# Substitutions in a minibinder for an AraC effector-binding domain

The starting design is a 64-residue minibinder with three helices, and the prediction gives it no settled position on its target, an AraC effector-binding domain-containing protein from an unclassified Raineyella. Every structure here is computed and every binding outcome is inferred from those structures, with nothing measured.

Target sequence: MTPDPGTPSTTPRSPMPSPEAFVPHVRDVGPVALAVIRDTVGMEELPAFFDRAYRQVLETIERQGLHRLGAPVGVYYGQPGETVDFAAGFPVSGRVLPDGDVAPGELPGGRVAEMIHRGSYDTLAASYQKLEDWMREQGHTAAPIVWETYLTMPTPEGNPDDMLTQLSWLLVGPGTPSGDDDERHQRR

Starting design: RRLTEAEREELRRELVREVRRHGYDGPAASVPFRYFEAILEDDESGITPEEFRRRMEEVFSRRQ

In silico complex, binder last:
């Protein structure tokens, strides 16, 4: 008589990731294909850009018979200023064909410093600071590419303090300058 | 002139309210928070509370 544990009725991760995910760490990751809209966007244009970008990307994924493979992603190319060079989109099951503003993109493979931020978006800067300080303490050199993965979807009924956003910062290879052209090498 | 910690904290609370009041959905919210937080952390900005508030009004009231 086998002990039957029954159908796993545990909620599929309704609680939180393990505590280790919320502190800075490094992972080796493979590249991830994206469908995105990328643009250099002024601050005043951000709400309209975001309202349009994720919707158009999803519509294009569906129209081309592809599948969304994960949560929405936002990629920063450089630090935000009066404008931001930003790509908004989704990981996707194949290469999207360009259609209007939608184009194929990629999360680069390599070593990534990352942590999960818990809370509303208003506290993200503290997590970025913690991650950046940790990278410096560990001797990691940051590449100028950061992305956010919005693991939870905000809702009017949701509690913003329970939102989860994964922060990912691409690293340059250990002890060797990257092959990039003039990149800043005395960052912080 | 630098923002005091009390001023920074008050402006941060105001920023949170403006984001929520104006309905920034999902990922769109992270960008203005990153932008405005960088301004709050920049000791060299010289921004006053009133100028910070004006900039917030420009961003959140001009949505297209």

Each candidate is built on and compared with the baseline, the best design so far.

## Arginine 54 to glutamine

The first substitution is arginine 54 to glutamine, and its predicted consequence is a gain in binding. Gln54, in the third helix, makes no lasting contact with the target, so the contacts leave the gain unexplained. The binder now has a defined pose, with its second helix against the target, and this candidate becomes the baseline.

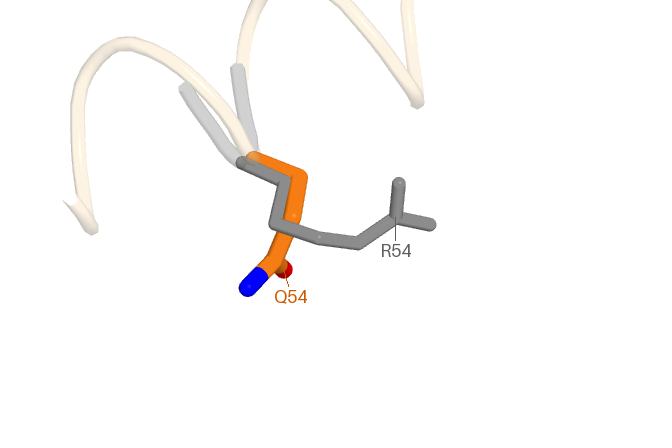
Arginine 54 to glutamine, with the old binder laid onto the new pose; old side chains are gray, new ones orange and target residues blue, though none is close enough to draw here. Each close-up shows one of several predicted models, with close polar atoms joined by dashes; only those that persist from model to model count as bonds in the text.

## Glycine 26 to tyrosine

With glycine 26 to tyrosine, the result is a far looser predicted binder. Gly26, in the loop before the second helix, only grazes the target's Tyr121 and Pro154. With tyrosine there, no reliable pose emerges. The loop may need glycine's backbone freedom, or simply lack room for a ring.

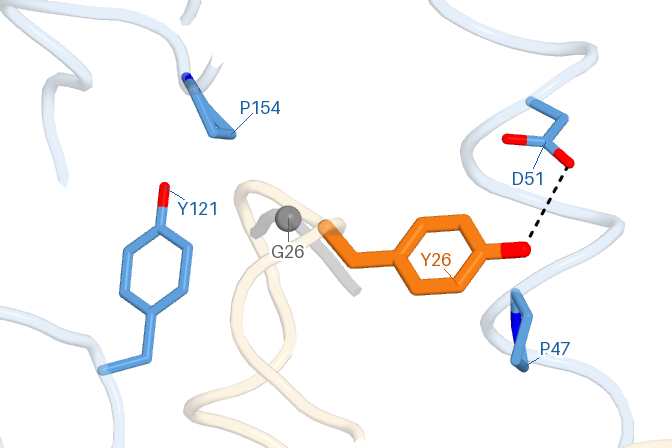
Glycine 26 to tyrosine, with the target's Pro47, Asp51, Tyr121 and Pro154.

## Arginine 20 to glutamine

When arginine 20 to glutamine is introduced, predicted binding weakens. From the first helix, Arg20 forms a salt bridge with the target's Asp122. Neutral glutamine cannot supply that charge, and the pose becomes uncertain, suggesting that the pairing helps locate the binder.

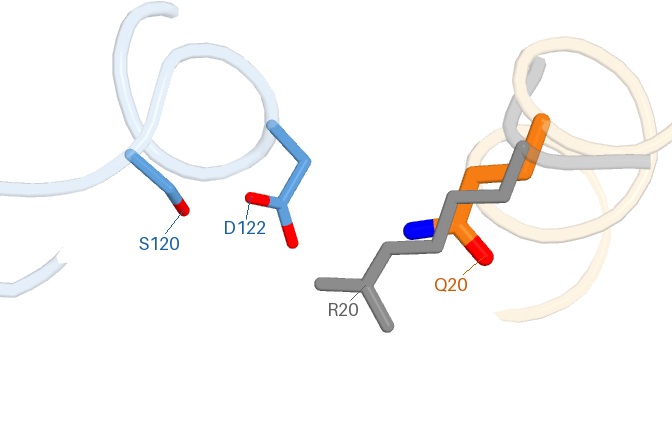
Arginine 20 to glutamine, with the target's Ser120 and Asp122.

## Serine 30 to phenylalanine, phenylalanine 33 to leucine, arginine 34 to glutamine

The candidate combining serine 30 to phenylalanine, phenylalanine 33 to leucine and arginine 34 to glutamine is predicted to bind much less tightly. All three lie in the second helix. In the baseline, Ser30 hydrogen-bonds to the target's Tyr76 and Glu148, Phe33 rests on its Tyr121 and Asp122, and Arg34 lies against its Pro80 and Tyr128. The candidate has no dependable pose. Trading a small hydroxyl for a bulky ring looks costly, but no single substitution can be blamed.

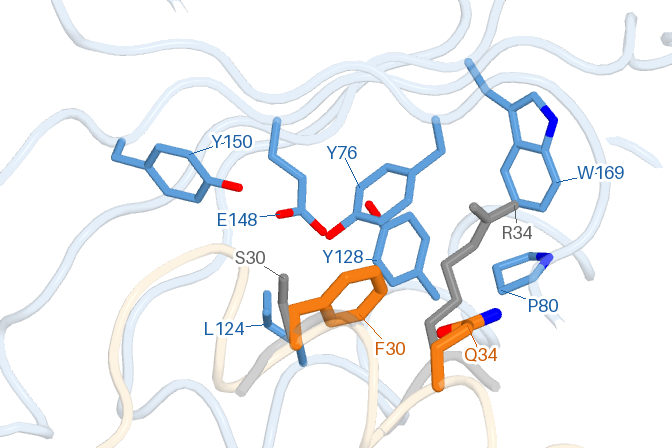
Serine 30 to phenylalanine and arginine 34 to glutamine, with target residues including Tyr76, Pro80, Tyr128 and Glu148.

## Valine 31 to isoleucine, proline 32 to valine, phenylalanine 33 to histidine

Introduce valine 31 to isoleucine, proline 32 to valine and phenylalanine 33 to histidine, and you get a large improvement in predicted binding. Val31 packs against the target's Leu46, Tyr76 and Val84. Ile31, one carbon larger, keeps these, adds Met43, Phe50 and Phe86, and makes a backbone hydrogen bond to Tyr76, apparently filling a hydrophobic pocket more completely.

Pro32 presses on the target's Met43, whereas Val32 only brushes Met43 and Leu46, though removing a proline may relax the helix. His33 keeps Phe33's contact with Asp122 and gives up Tyr121.

Elsewhere, the binder's Tyr24 gains the target's Leu46, Pro27 exchanges Met153 for Tyr54, and Arg62 loses a salt bridge to Glu82. The credit cannot be divided here, and all three substitutions enter the baseline.

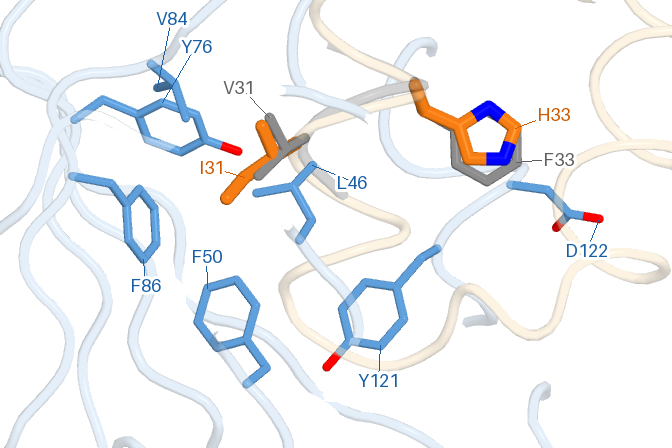
Valine 31 to isoleucine and phenylalanine 33 to histidine, with target residues including Leu46, Phe50, Tyr76, Phe86 and Asp122.

## Alanine 38 to glycine

Under alanine 38 to glycine, predicted binding is essentially unaffected. Neither residue, further along the second helix, holds a contact with the target. The binder's His33 picks up the target's Tyr121 without evident benefit, and the baseline keeps alanine.

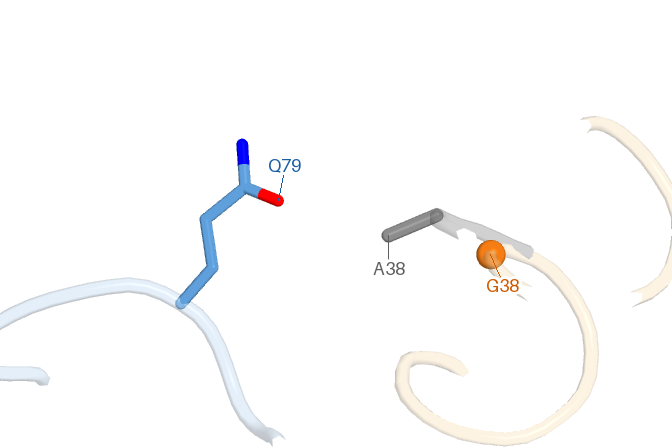
Alanine 38 to glycine, with the target's Gln79.

## Alanine 29 to isoleucine

Next comes alanine 29 to isoleucine, and its computed consequence is a large loss of binding. Both side chains pack against the target's Tyr121, but the surroundings shift. The binder's Tyr24 loses its hydrogen bond to the target's Met43 backbone and its packing on Leu46, touching Pro160 instead. Val19 replaces Val16 against the target's Asp122, and Pro27 meets Tyr121. The branched side chain probably needs more room, and the binder moves to provide it.

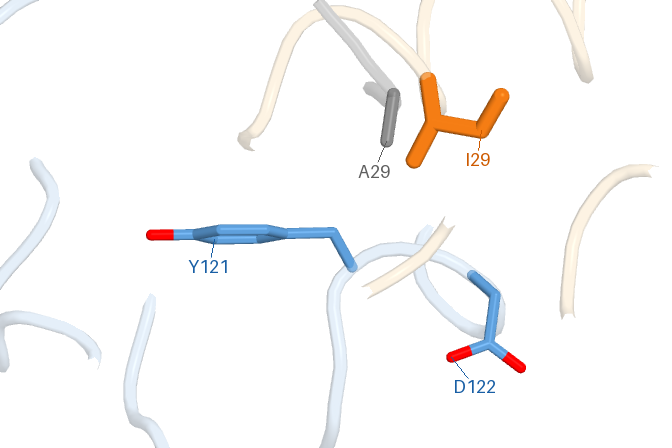
Alanine 29 to isoleucine, with the target's Tyr121 and Asp122.

## Valine 16 to alanine

Here we evaluate valine 16 to alanine, and the candidate is predicted to bind about as tightly as the baseline. Both residues touch the target's Asp122 from the first helix. Extra methyl groups presumably offer little to a carboxylate. Val16 stays.

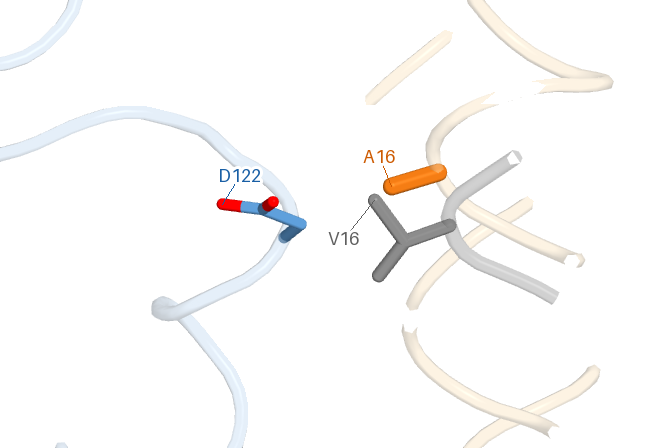
Valine 16 to alanine, with the target's Asp122.

## Tyrosine 24 to isoleucine, proline 27 to tryptophan, histidine 33 to valine

When tyrosine 24 to isoleucine, proline 27 to tryptophan and histidine 33 to valine go in together, predicted binding is greatly weakened. In the loop, Tyr24 hydrogen-bonds to the target's Met43 backbone and packs on Leu46 and Pro47, while Ile24 holds none of these. Trp27 keeps proline's contacts with the target's Phe50, Tyr54 and Tyr150, adding Pro72, Tyr121 and Met153. Val33 extends beyond Asp122 to Leu124 and Ala125.

The first helix gains contacts too, but the binder's Ala28 leaves Phe50, Ile31 leaves Met43, and Ser30 loses its bond to Tyr76. The new contacts seem a poor exchange for the central ones, whichever substitution is responsible.

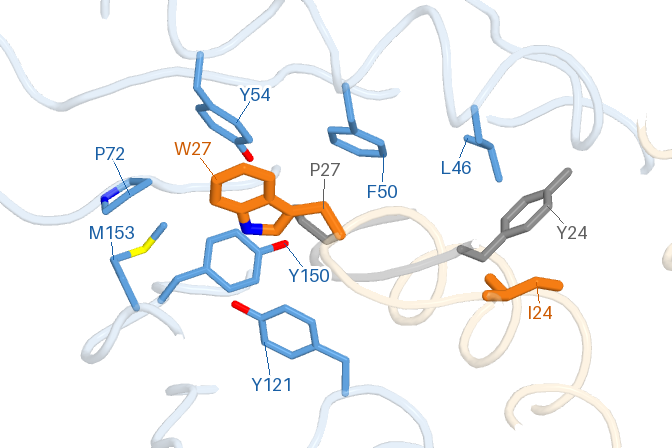
Proline 27 to tryptophan and tyrosine 24 to isoleucine, with target residues including Leu46, Phe50, Tyr54 and Tyr150.

## Proline 27 to leucine

The complex carrying proline 27 to leucine is modelled as much less tight than the baseline. At the start of the second helix, leucine meets the same target rings as proline: Phe50, Tyr54 and Tyr150. However, the binder's Ser30 loses its hydrogen bonds to Tyr76 and Glu148, and Tyr24 leaves Leu46, while Ala28 gains Pro47. Proline's compact, rigid ring may seat the helix so that serine can reach its partners.

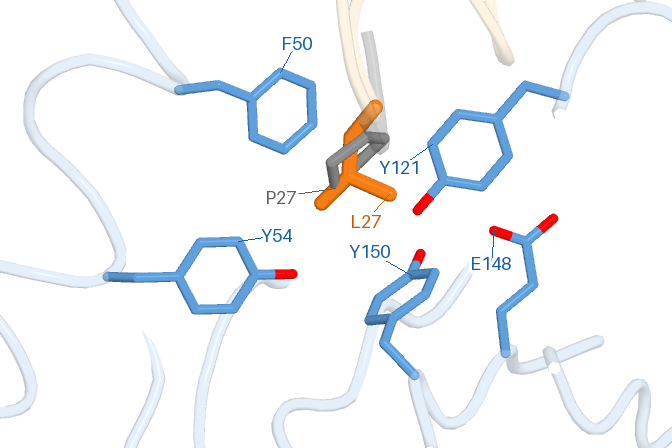
Proline 27 to leucine, with target residues including Phe50, Tyr54, Glu148 and Tyr150.

## Proline 27 to arginine

Introduce proline 27 to arginine and you get a steep decline in predicted binding. Arginine also reaches those three rings, and the binder suffers the same losses at Ser30 and Tyr24. New contacts, including a salt bridge from the binder's Arg62 to the target's Glu82, do not compensate. Since a hydrophobic and a charged replacement behave alike, proline's shape probably matters more than its hydrophobicity.

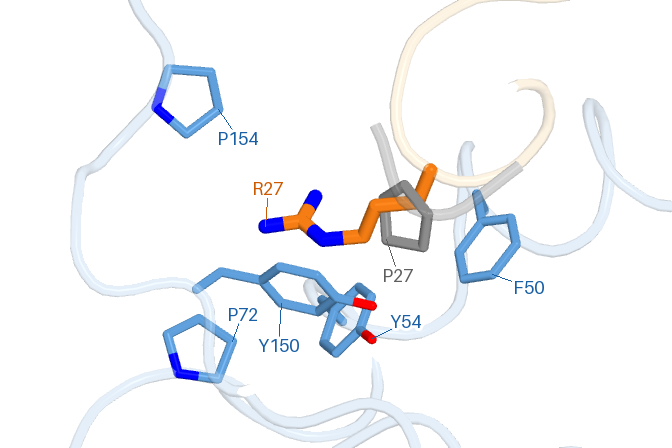
Proline 27 to arginine, with target residues including Phe50, Tyr54 and Tyr150.

## Valine 16 to lysine, glycine 26 to isoleucine, histidine 33 to tyrosine

Under valine 16 to lysine, glycine 26 to isoleucine and histidine 33 to tyrosine, predicted binding is worse. Lys16 adds a salt bridge to the target's Asp122, but the binder's Arg20 loses its own. Ile26 packs on the target's Tyr121 and Tyr150, where glycine barely reaches Tyr121, and Tyr33 adds Tyr121 to histidine's Asp122 contact.

The binder's Pro27 gains Phe86 and Arg55 pairs with Glu44, yet Tyr24 lets go of the Met43 backbone and Leu46. Together, the larger side chains appear to displace more useful interactions than they create.

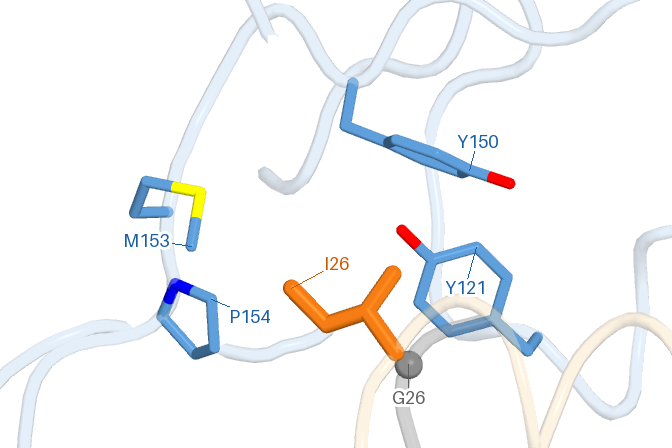
Glycine 26 to isoleucine, with the target's Tyr121, Tyr150, Met153 and Pro154.

## Isoleucine 31 to alanine, arginine 34 to phenylalanine, leucine 40 to glutamate

This candidate combines isoleucine 31 to alanine, arginine 34 to phenylalanine and leucine 40 to glutamate, and the predicted consequence is a large loss. No trustworthy pose remains. In the baseline, Ile31 fills the hydrophobic pocket, Arg34 lies along the target's Tyr76, Pro80 and Tyr128, and Leu40 has no regular target partner. Emptying the pocket is a plausible cause, although the other substitutions may disturb the interface or the binder's fold.

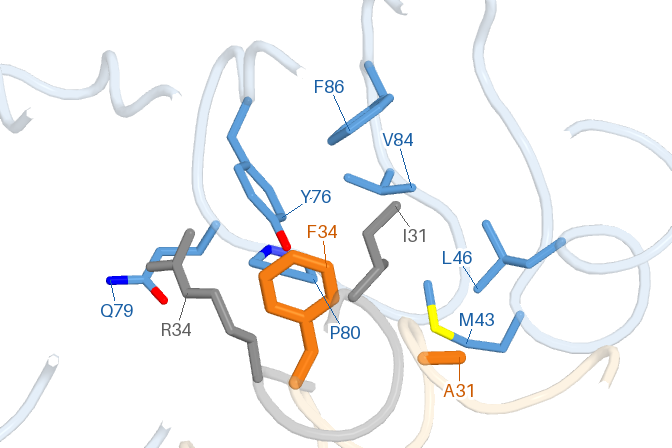
Isoleucine 31 to alanine and arginine 34 to phenylalanine, laid onto the earlier design's pose, with target residues including Met43, Leu46, Tyr76 and Pro80.

## Glycine 26 to threonine, alanine 28 to tryptophan, arginine 55 to asparagine

With glycine 26 to threonine, alanine 28 to tryptophan and arginine 55 to asparagine, the result is a much looser predicted binder. Again the prediction cannot place it with confidence. Ala28 sits against the target's Leu46 and Phe50, where tryptophan may not fit. Gly26 only skims the target's Tyr121, as Arg55 in the third helix does Glu82. The effects are inseparable, though every candidate replacing Gly26 has fared worse.

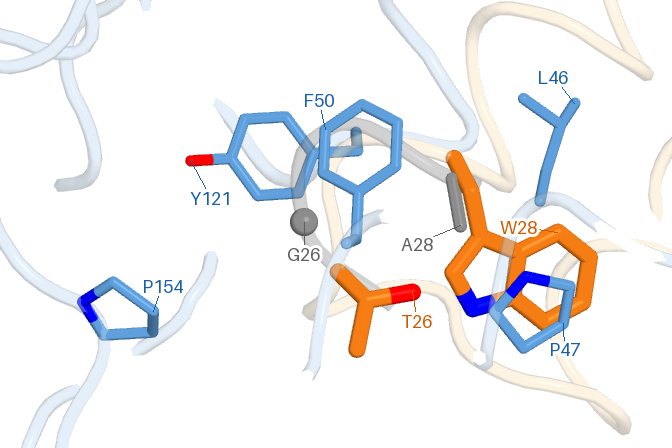
Alanine 28 to tryptophan and glycine 26 to threonine, with target residues including Leu46, Phe50 and Tyr121.

## Histidine 33 to phenylalanine

When histidine 33 to phenylalanine restores the original residue, predicted binding weakens. Phenylalanine keeps the contact with the target's Asp122 and regains Tyr121, but the binder's Arg20 loses its salt bridge, as it does in the Tyr33 candidate. The smaller, polar histidine probably suits this charged neighborhood better, and likely contributes to the earlier three-substitution gain.

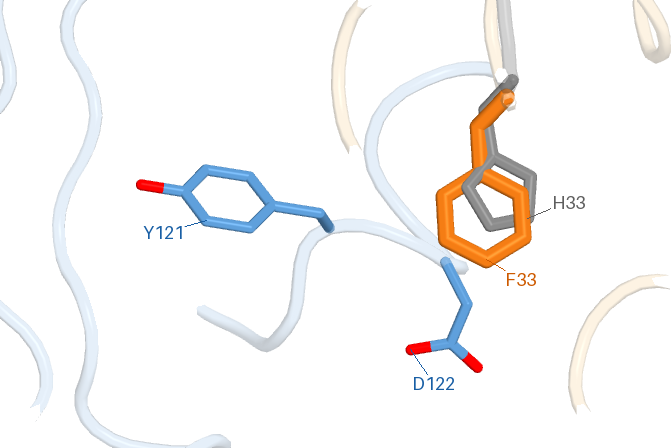
Histidine 33 to phenylalanine, with the target's Tyr121 and Asp122.

## Valine 19 to alanine

The complex carrying valine 19 to alanine is predicted to be tighter than the baseline. Neither side chain keeps a contact with the target, so the interface offers no direct explanation. Alanine may stabilize the first helix or ease packing within the binder. Ala19 joins the baseline.

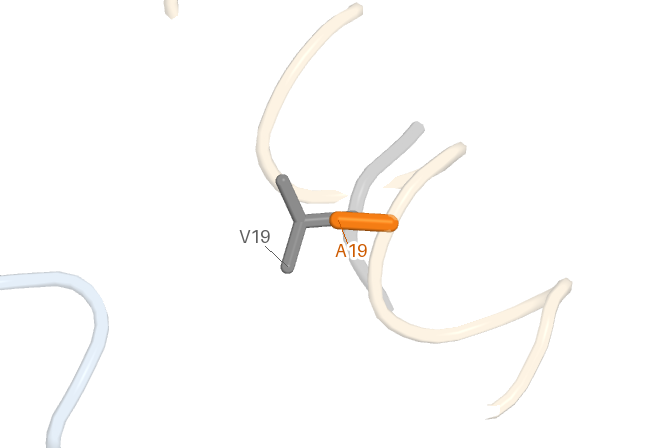
Valine 19 to alanine, with no target residue close enough to draw.

## Valine 32 to tyrosine

Introduce valine 32 to tyrosine and you get a sharp decline in predicted binding. Where valine only brushes the target, Tyr32 hydrogen-bonds to the Met43 backbone and packs on Met43, Leu46 and Pro47. That is largely the job of the binder's Tyr24, which loses both its hydrogen bond and Leu46. Ala28 also leaves Leu46, while Asp25 gains the target's Pro154, and Ala29 and Ser30 meet Tyr121. The two tyrosines seem to compete for one site.

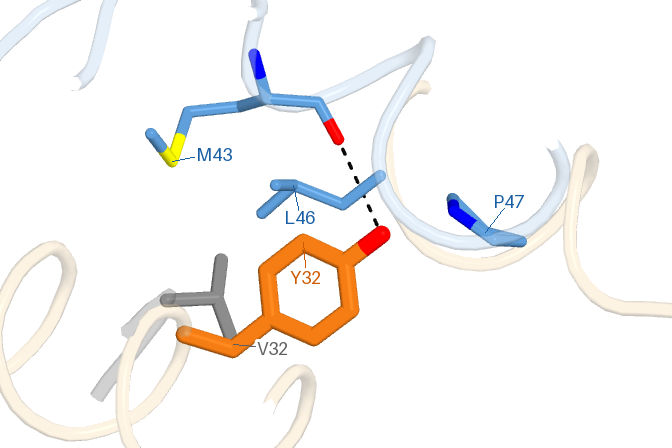
Valine 32 to tyrosine, with the target's Met43, Leu46 and Pro47.

## The resulting design and what the target wants

The best design overall is the valine 19 to alanine candidate, which also carries Ile31, Val32, His33 and Gln54. It has a confidently modelled interface and far better predicted binding than the start.

Final design: RRLTEAEREELRRELVREARRHGYDGPAASIVHRYFEAILEDDESGITPEEFRQRMEEVFSRRQ

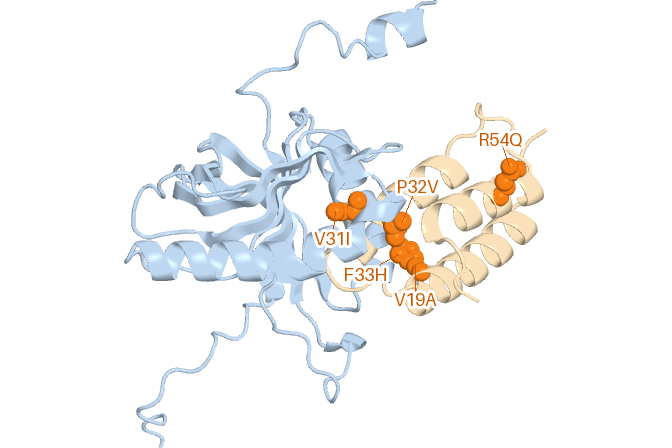
The whole final complex, with the target pale blue, the binder pale orange and side chains that differ from the start as orange spheres.

The predictions favor an interface carried by the binder's second helix. Position 31 suits a substantial aliphatic side chain, with isoleucine lying among the target's Met43, Leu46, Phe50, Tyr76, Pro80, Val84 and Phe86. Position 27 favors proline against Phe50 and Tyr150, and Ser30 supplies a small hydroxyl for Tyr76 and Glu148.

Flanking these, the binder's Tyr24 offers a ring to Leu46 and Pro47 and a hydrogen bond to the Met43 backbone. The target's Asp122 is best met by a positive Arg20, with His33 alongside. The binder's Arg34 lies along Tyr76, Pro80 and Tyr128, though it is never varied alone. Tyr35, Glu37 and Val59 add packing that remains untested.

The predictions chiefly disfavor added bulk at binder positions 26, 27, 29 and 32, and probably 28 and 30. Larger residues around this site often gain contacts of their own while costing those of Tyr24, Ser30 or Arg20, so the favored side chains are compact enough to leave those interactions in place.